# Side-chain swaps in a nanobody against a TfoX domain protein

The target was a TfoX N-terminal domain-containing protein from Chloroflexota.

Target sequence: MPEMPKFTKSSAEVVERFRAALDRHAAPDLVLKPMFGYQCAWINGNMATGLFADEWWVRVSEPDRDALLALPGAHPFEPMPGRSMGRYVVLPPDVAAGTADLDAWLTKAFEFTRSMPPKVK

Starting nanobody, numbered sequentially along the chain: QVQLVESGGGLVQAGDSLRVSCAGSGFDFEDYIMGWFRQAPGKEREFVASILIEDFTYYADSVRGRFTISRDNAESMMYLQMNSLKPEDTAVYYCAAQHNSISPELTPELVAYWGQGTQVTVSS

Predicted starting complex, target first:
Amino acid sequence: MPEMPKFTKSSAEVVERFRAALDRHAAPDLVLKPMFGYQCAWINGNMATGLFADEWWVRVSEPDRDALLALPGAHPFEPMPGRSMGRYVVLPPDVAAGTADLDAWLTKAFEFTRSMPPKVK
Amino acid sequence: QVQLVESGGGLVQAGDSLRVSCAGSGFDFEDYIMGWFRQAPGKEREFVASILIEDFTYYADSVRGRFTISRDNAESMMYLQMNSLKPEDTAVYYCAAQHNSISPELTPELVAYWGQGTQVTVSS
């Protein structure tokens, strides 16, 4: 029987930091809705940023993605071992901890996600 | 009313290919992890393949390289292309839908909707 990876809960600290950041960026089009059992922020049906265990990922434009990946500690988001969701990038730990430009990257993620076509149901 | 309806099963010879389909209705298809389970007589239902959001895929070791899962959200369809079929692939194949908010792992306990199954029989 194939085994899917086990998924660790986000620590209370990172959840609190994530929600505090969403409060700072609160807007009518920003919706908190779980994905894969973790906190995730959506704009018009598209994922903008979220948690996976203690990692904090963002979706940004391609140029911003390249810039983010050049920082030490950033890496592509990989929710399943060996399976990158390559349009999403995990923030460096020092950025996620709020000791660097966290809000600047979140602004870029929200601006990019707002520019995407809304998902229609 | 939610429905998952499989089709495309049949009798084939070892080495043949077969494509089974699953049509979904009554729910927002793109919000679900979709996948296939199979059950041979006297055995437990086992995972075959899943397709996550943005078409990320996962396969059981026994089918990797031979089977390909795909989906068409606009048509609310999921497919399983089965190549190089073996007698051991003989089973009823079930379509499954699990809401993507719950877990990236498709597991029977978390599946919200099951199809009624389509028989695939592979003769030697």
């Amino acid at each position: 029987m194939p085994e899917m990876p086990k998924f660790t809960k986000s620590s209370a600290e990172v959840v609190e930091r994530f929600r505090a950041a969403l409060d700072r960026h609160a807007a009518p089009d920003l919706v908190l809705k779980p994905m894969f059992g973790y906190q995730c922020a959506w704009i018009n049906g598209n994922m903008a940023t979220g948690l996976f265990a203690d990692e904090w990922w963002v979706r940004v434009s391609e140029p911003d993605r390249d810039a983010l990946l050049a920082l030490p500690g950033a890496h592509p988001f990989e929710p399943m071992p060996g399976r990158s969701m390559g349009r999403y990038v995990v923030l460096p730990p020092d950025v996620a901890a709020g000791t660097a430009d966290l809000d600047a990257w979140l602004t870029k993620a929200f601006e990019f996600t707002r520019s995407m076509p809304p998902k229609v149901k | 009313q939610v429905q998952l309806v499989e089709s495309g099963g049949g009798l084939v010879q070892a080495g043949d290919s077969l494509r089974v389909s699953c049509a979904g209705s009554g729910f927002d298809f793109e919000d679900y992890i979709m996948g296939w389970f199979r059950q041979a007589p006297g055995k437990e239902r086992e995972f075959v393949a899943s397709i996550l959001i943005e078409d990320f895929t996962y396969y059981a070791d026994s089918v990797r390289g031979r089977f390909t899962i795909s989906r068409d959200n606009a048509e609310s369809m999921m497919y399983l292309q089965m190549n190089s079929l073996k007698p051991e692939d003989t089973a009823v194949y079930y379509c499954a839908a699990q809401h993507n908010s719950i877990s990236p792992e498709l597991t029977p306990e978390l599946v919200a909707y099951w199809g009624q199954g389509t028989q695939v029989t592979v003769s030697s």

All structures and outcomes here were computed, not measured in the laboratory.

## L52F/N100Q/E105A

L52F/N100Q/E105A was predicted to improve binding greatly over the starting nanobody and became the reference, the design on which further swaps were made. In CDR2, binder F52 kept the leucine's contact with target F36 and also reached M80. In CDR3, Q100 preserved the packing on target M35 and the backbone hydrogen bond to F36, while position 105 moved from target M4 to F7 and M80. Better coverage of this hydrophobic surface probably helped, though no swap was isolated.

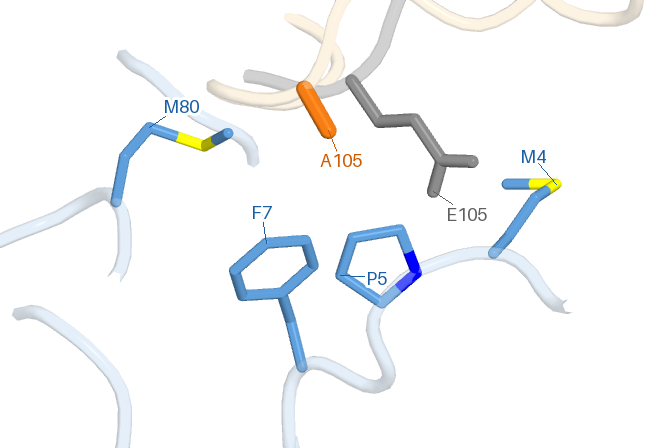
E105A beside target M4, F7 and M80, with the old side chain gray, the new one orange and target residues blue. Here and below, any dashes link polar atoms that lie close in one sampled model; the discussion ignores those that don't recur across predictions.

## T57K/P104A/L110P

T57K/P104A/L110P badly underperformed the reference in silico and could not be placed reliably on the target. Binder P104 had nestled among target F7, F36, F52, P79 and M80, T57 had made a backbone hydrogen bond to target R83, and L110 had lacked a stable partner. Removing the proline ring from that nonpolar cluster was a plausible cause, but the other swaps may have contributed.

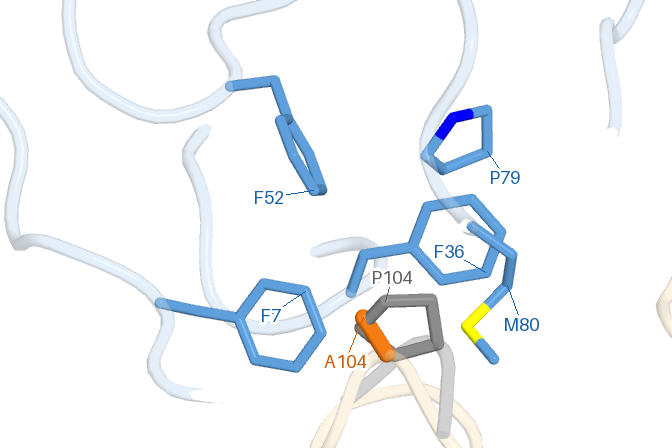
P104A laid onto the reference pose, among target F7, F36, F52, P79 and M80.

## F52V/I53Q

The CDR2 pair F52V/I53Q was expected to enhance affinity and became the new reference. Binder V52 held target F36 but let go of M80. Where I53 had touched target M35, W42 and M47, glutamine kept W42 and hydrogen-bonded to K119.

The pose also shifted. Binder D55 gained a salt bridge with target R59, a backbone hydrogen bond with M85 and a hydrogen bond to Y88. Meanwhile, binder E54 lost its bonds to target R59 and Y88, and binder D31 its salt bridge with target K121. The benefit may therefore have come partly from rearrangement.

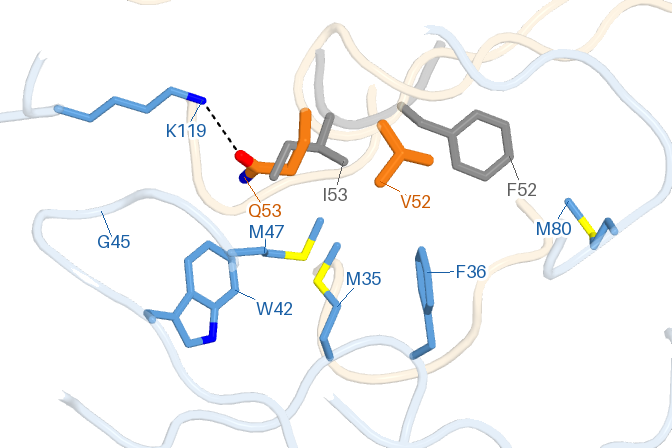
F52V and I53Q near target F36, W42, M47, M80 and K119.

## F56L/T107M

F56L/T107M was predicted to impair binding and was dropped. In CDR2, the ring of F56 had rested against target F77, P79, S84 and Y88, whereas leucine met R83 and M85. Binder Q53 lost target W42, and binder D55 its bonds to target R59 and M85. CDR3 position 107 touched target M4 either way, making F56L the likelier cause.

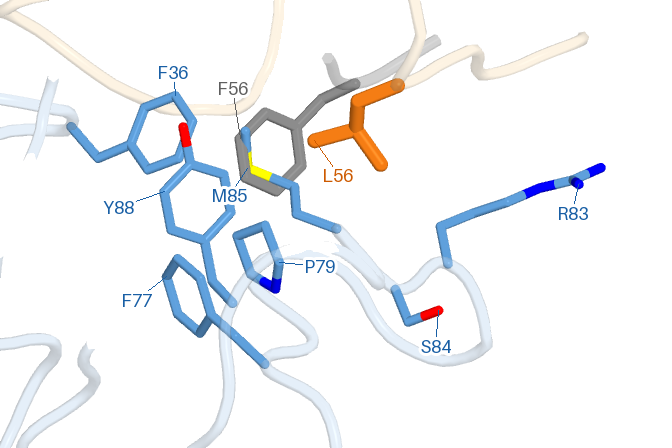
F56L with target F77, P79, R83, S84, M85 and Y88.

## D55S/F56R/Y58E

A steep reduction in affinity was expected for D55S/F56R/Y58E, which yielded no trustworthy complex. The swaps removed the carboxylate paired with target R59, the ring against target F77 and P79, and the tyrosine lying along target M80, P81 and G82. Charged residues probably substituted poorly for this aromatic packing, although the individual effects could not be separated.

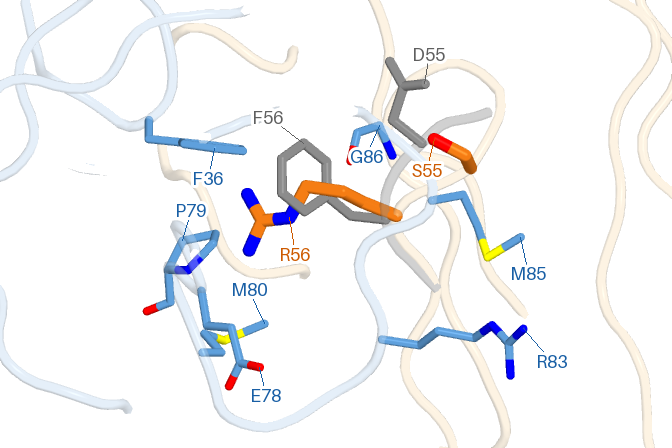
D55S and F56R overlaid on the reference pose, near target P79, M80, R83 and M85.

## T57Q/Q100K/S101E

In silico, T57Q/Q100K/S101E underperformed the reference. Binder Q57 still hydrogen-bonded to target R83, and binder K100 and E101 kept the packing and backbone bonds along target P34 to G37. Elsewhere, binder F56 gained target M80, R83 and M85, while the links from Q53 to target W42 and from D55 to target R59 and M85 disappeared. Contacts at the swapped positions did not explain the decline.

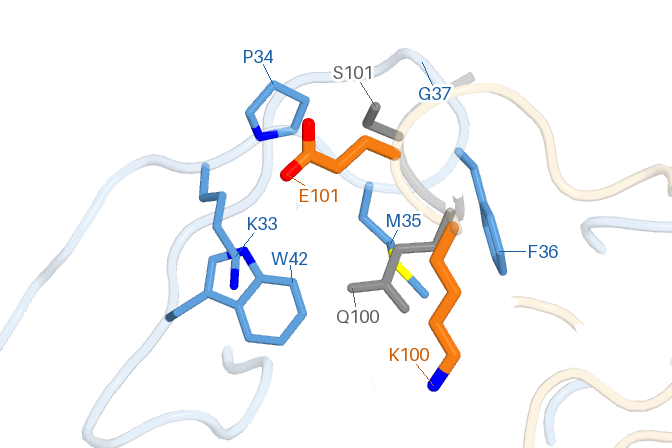
Q100K and S101E alongside target P34, M35, F36 and G37.

## E54I/P104L

E54I/P104L was predicted to impair binding severely, leaving the pose uncertain. Binder E54 had only grazed target M85, whereas P104 had sat within the target's cluster of F7, F36, F52, P79 and M80. Together with the earlier alanine variant, this suggested that proline's compact shape or rigid backbone mattered beyond simple hydrophobicity, though neither swap was made alone.

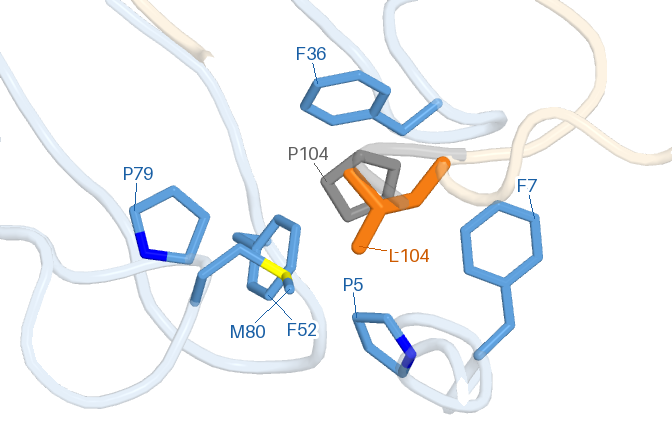
P104L among target F7, F36, F52, P79 and M80.

## F56W/S101G

F56W/S101G was expected to reduce affinity and was set aside. Binder W56 left target F77 and Y88, spread over F36, P79, M80, R83 and M85, and hydrogen-bonded to the S84 backbone. Binder D55 switched its salt bridge from target R59 to R87. In CDR3, G101 retained the backbone bond to target G37 but lost P34. Either the bulky indole or a more flexible loop could have outweighed the new contacts.

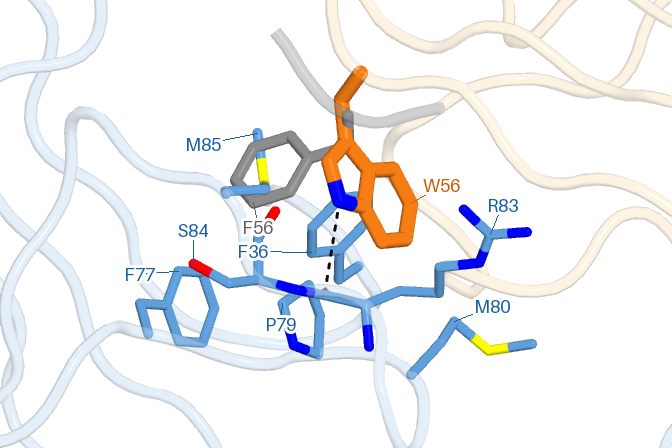
F56W with target F36, P79, M80, R83, S84 and M85.

## Q53N/F56Y/S103G

Q53N/F56Y/S103G underperformed by a wide margin in silico, and no dependable binding mode emerged. Asparagine shortened the binder side chain that had reached target W42 and K119, and tyrosine added a hydroxyl to the ring beside target P79. Glycine may have loosened CDR3 where S103 had brushed target F7, F36 and G37. The result could not be assigned to any one swap.

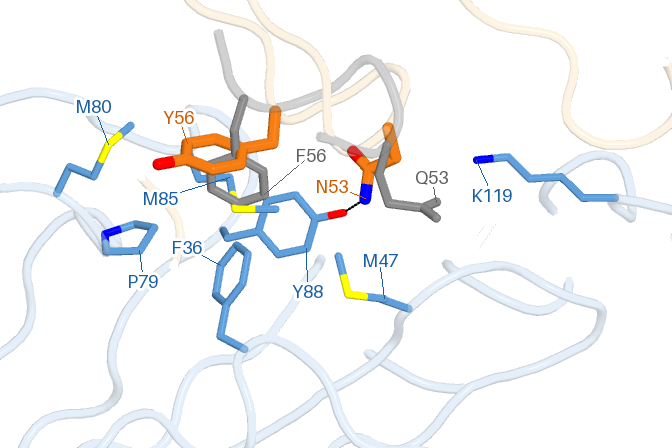
Q53N and F56Y near target M47, P79, M80, Y88 and K119.

## F56Q

On its own, F56Q was predicted to impair binding. Glutamine touched only target M85, giving up the ring's contacts with F77, P79, S84 and Y88. Neighboring binder residues adjusted, with Q53 moving from target W42 to M35 and D55 from target R59 to R87. A flexible amide apparently could not replace a broad, flat ring here.

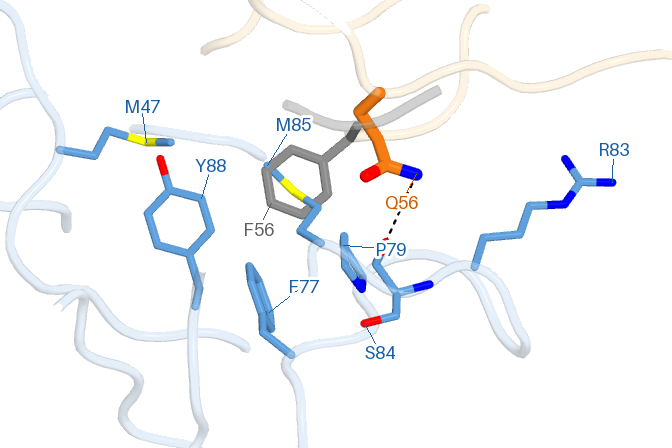
F56Q beside target F77, P79, S84, M85 and Y88.

## S101L

The single CDR3 swap S101L was expected to reduce affinity sharply, and the model could not settle on a pose. Serine had lain against target P34 while its backbone bonded to G37. Branched, nonpolar leucine may have disturbed this close approach. Size alone seemed an incomplete explanation, since glutamate had earlier preserved those contacts.

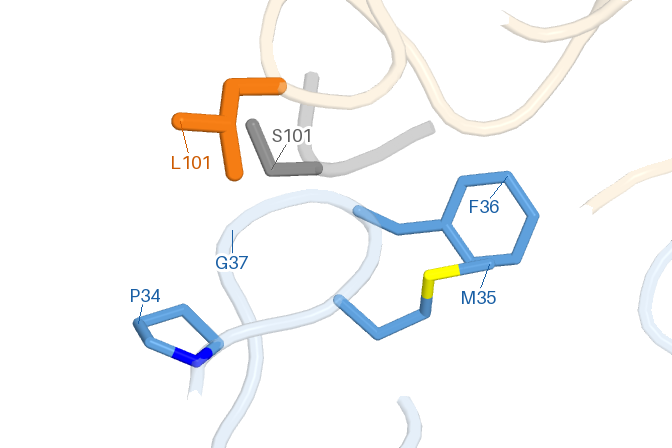
S101L next to target P34, M35, F36 and G37.

## S101T/E109Q/L110F

S101T/E109Q/L110F, all in CDR3, strongly underperformed in silico. Binder T101 merely skimmed target F36 and G37, without serine's packing or backbone bond. Q109 lost a faint contact with target M1, and F110 touched target M4 as leucine had. Binder D55 and T57 also lost backbone pairings with the target, and binder R64 approached the like-charged target R83. Threonine's branch near the backbone may have displaced the loop, but it was not tested alone.

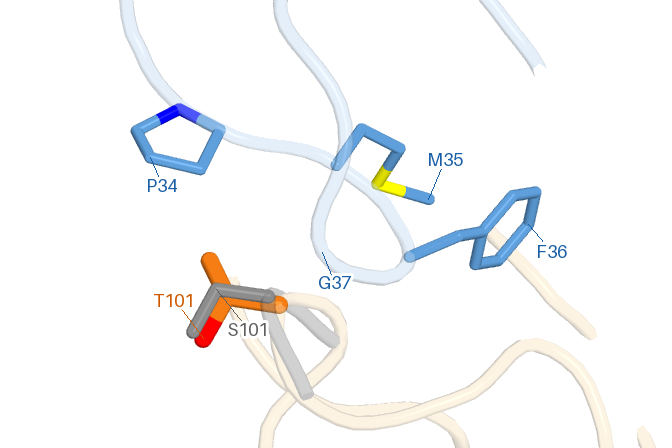
S101T with the target stretch from P34 to G37.

## F56N

A large impairment of binding was predicted for F56N, so the reference stood. Like glutamine, asparagine exchanged the ring's packing for contact with target M85 alone. Binder Q53 again lost target W42, and D55 its bonds to target R59 and M85. The shorter amide presumably filled the vacated space even less well.

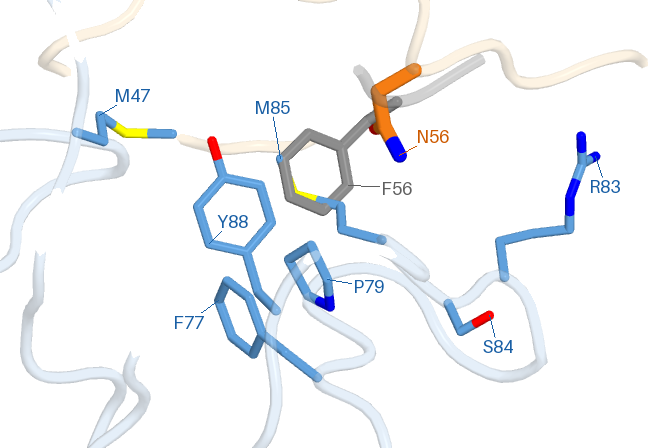
F56N near target F77, P79, S84, M85 and Y88.

## D55P

D55P was expected to reduce affinity drastically and gave no credible placement. The binder's aspartate had bonded to target R59, Y88 and the M85 backbone. Proline has neither a carboxylate nor a backbone NH, and it restricts loop geometry, so lost bonds and a distorted CDR2 were both reasonable explanations.

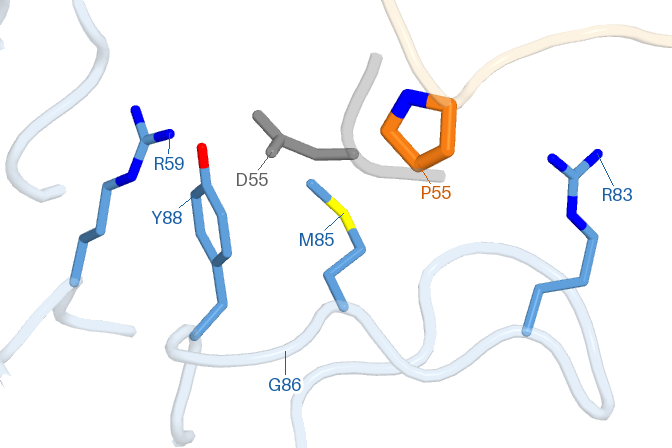
D55P beside target R59, M85 and Y88.

## F56Y

F56Y outperformed the reference in silico and was kept. Tyrosine retained target P79 and S84, traded F77 and Y88 for M80, R83 and M85, and hydrogen-bonded to the backbone of M80 and R83. A ring bearing a hydroxyl seemed well suited to a target loop offering both nonpolar side chains and accessible backbone.

Binder Q53 lost target W42, and D55 exchanged target R59 and M85 for a salt bridge with R87. The same losses had accompanied several poorer variants, so they were unlikely to explain those declines by themselves. The result also suggested that Q53N/F56Y/S103G had suffered from its other swaps or from the combination.

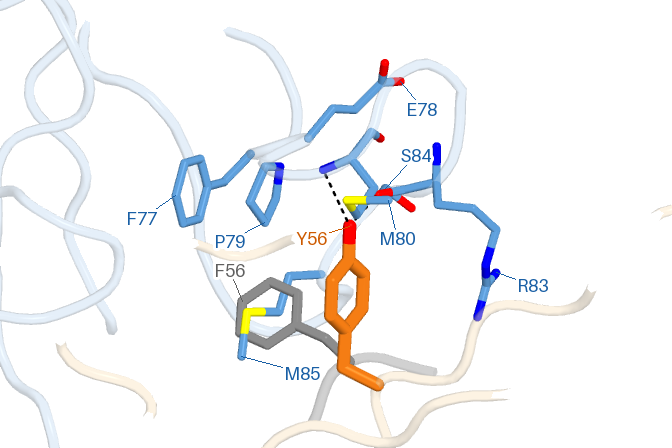
F56Y against target P79, M80, R83, S84 and M85.

## The final design and what the target wants

The best design carried L52V/I53Q/F56Y/N100Q/E105A and was predicted to bind far better than the starting nanobody.

Final sequence: QVQLVESGGGLVQAGDSLRVSCAGSGFDFEDYIMGWFRQAPGKEREFVASIVQEDYTYYADSVRGRFTISRDNAESMMYLQMNSLKPEDTAVYYCAAQHQSISPALTPELVAYWGQGTQVTVSS

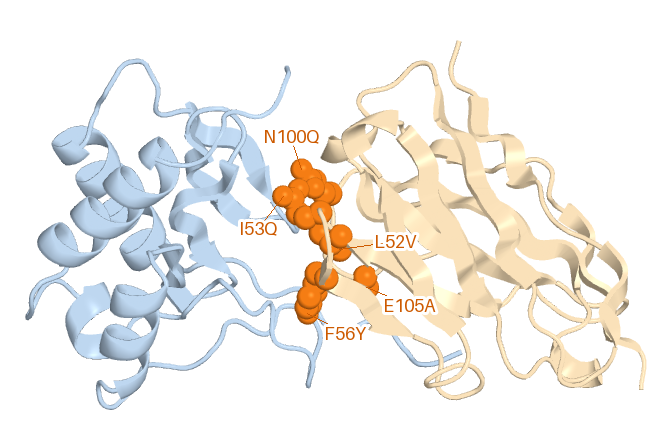
The final complex, with the target pale blue, the binder pale orange and side chains that differ from the start as orange spheres.

In the binder's CDR2, the predictions favored tyrosine at 56, ahead of phenylalanine and the amides, to pack against and hydrogen-bond to the target loop from P79 to M85. They also favored keeping D55 near a target arginine. With support only from combined swaps, they preferred a nonpolar residue at 52 against target F36, glutamine at 53 reaching target K119, and Y58 on target M80.

In CDR3, the favored designs paired the backbone of Q100 and a small S101 with target F36 and G37. They placed P104 in the hydrophobic cluster around target F36, F52 and M80, with a small, nonpolar A105 alongside.

Single swaps argued against proline at binder position 55, amides at 56 and leucine at 101. Combined swaps also cautioned against replacing P104, substituting other residues for S101, or putting charges in place of the CDR2 aromatic rings.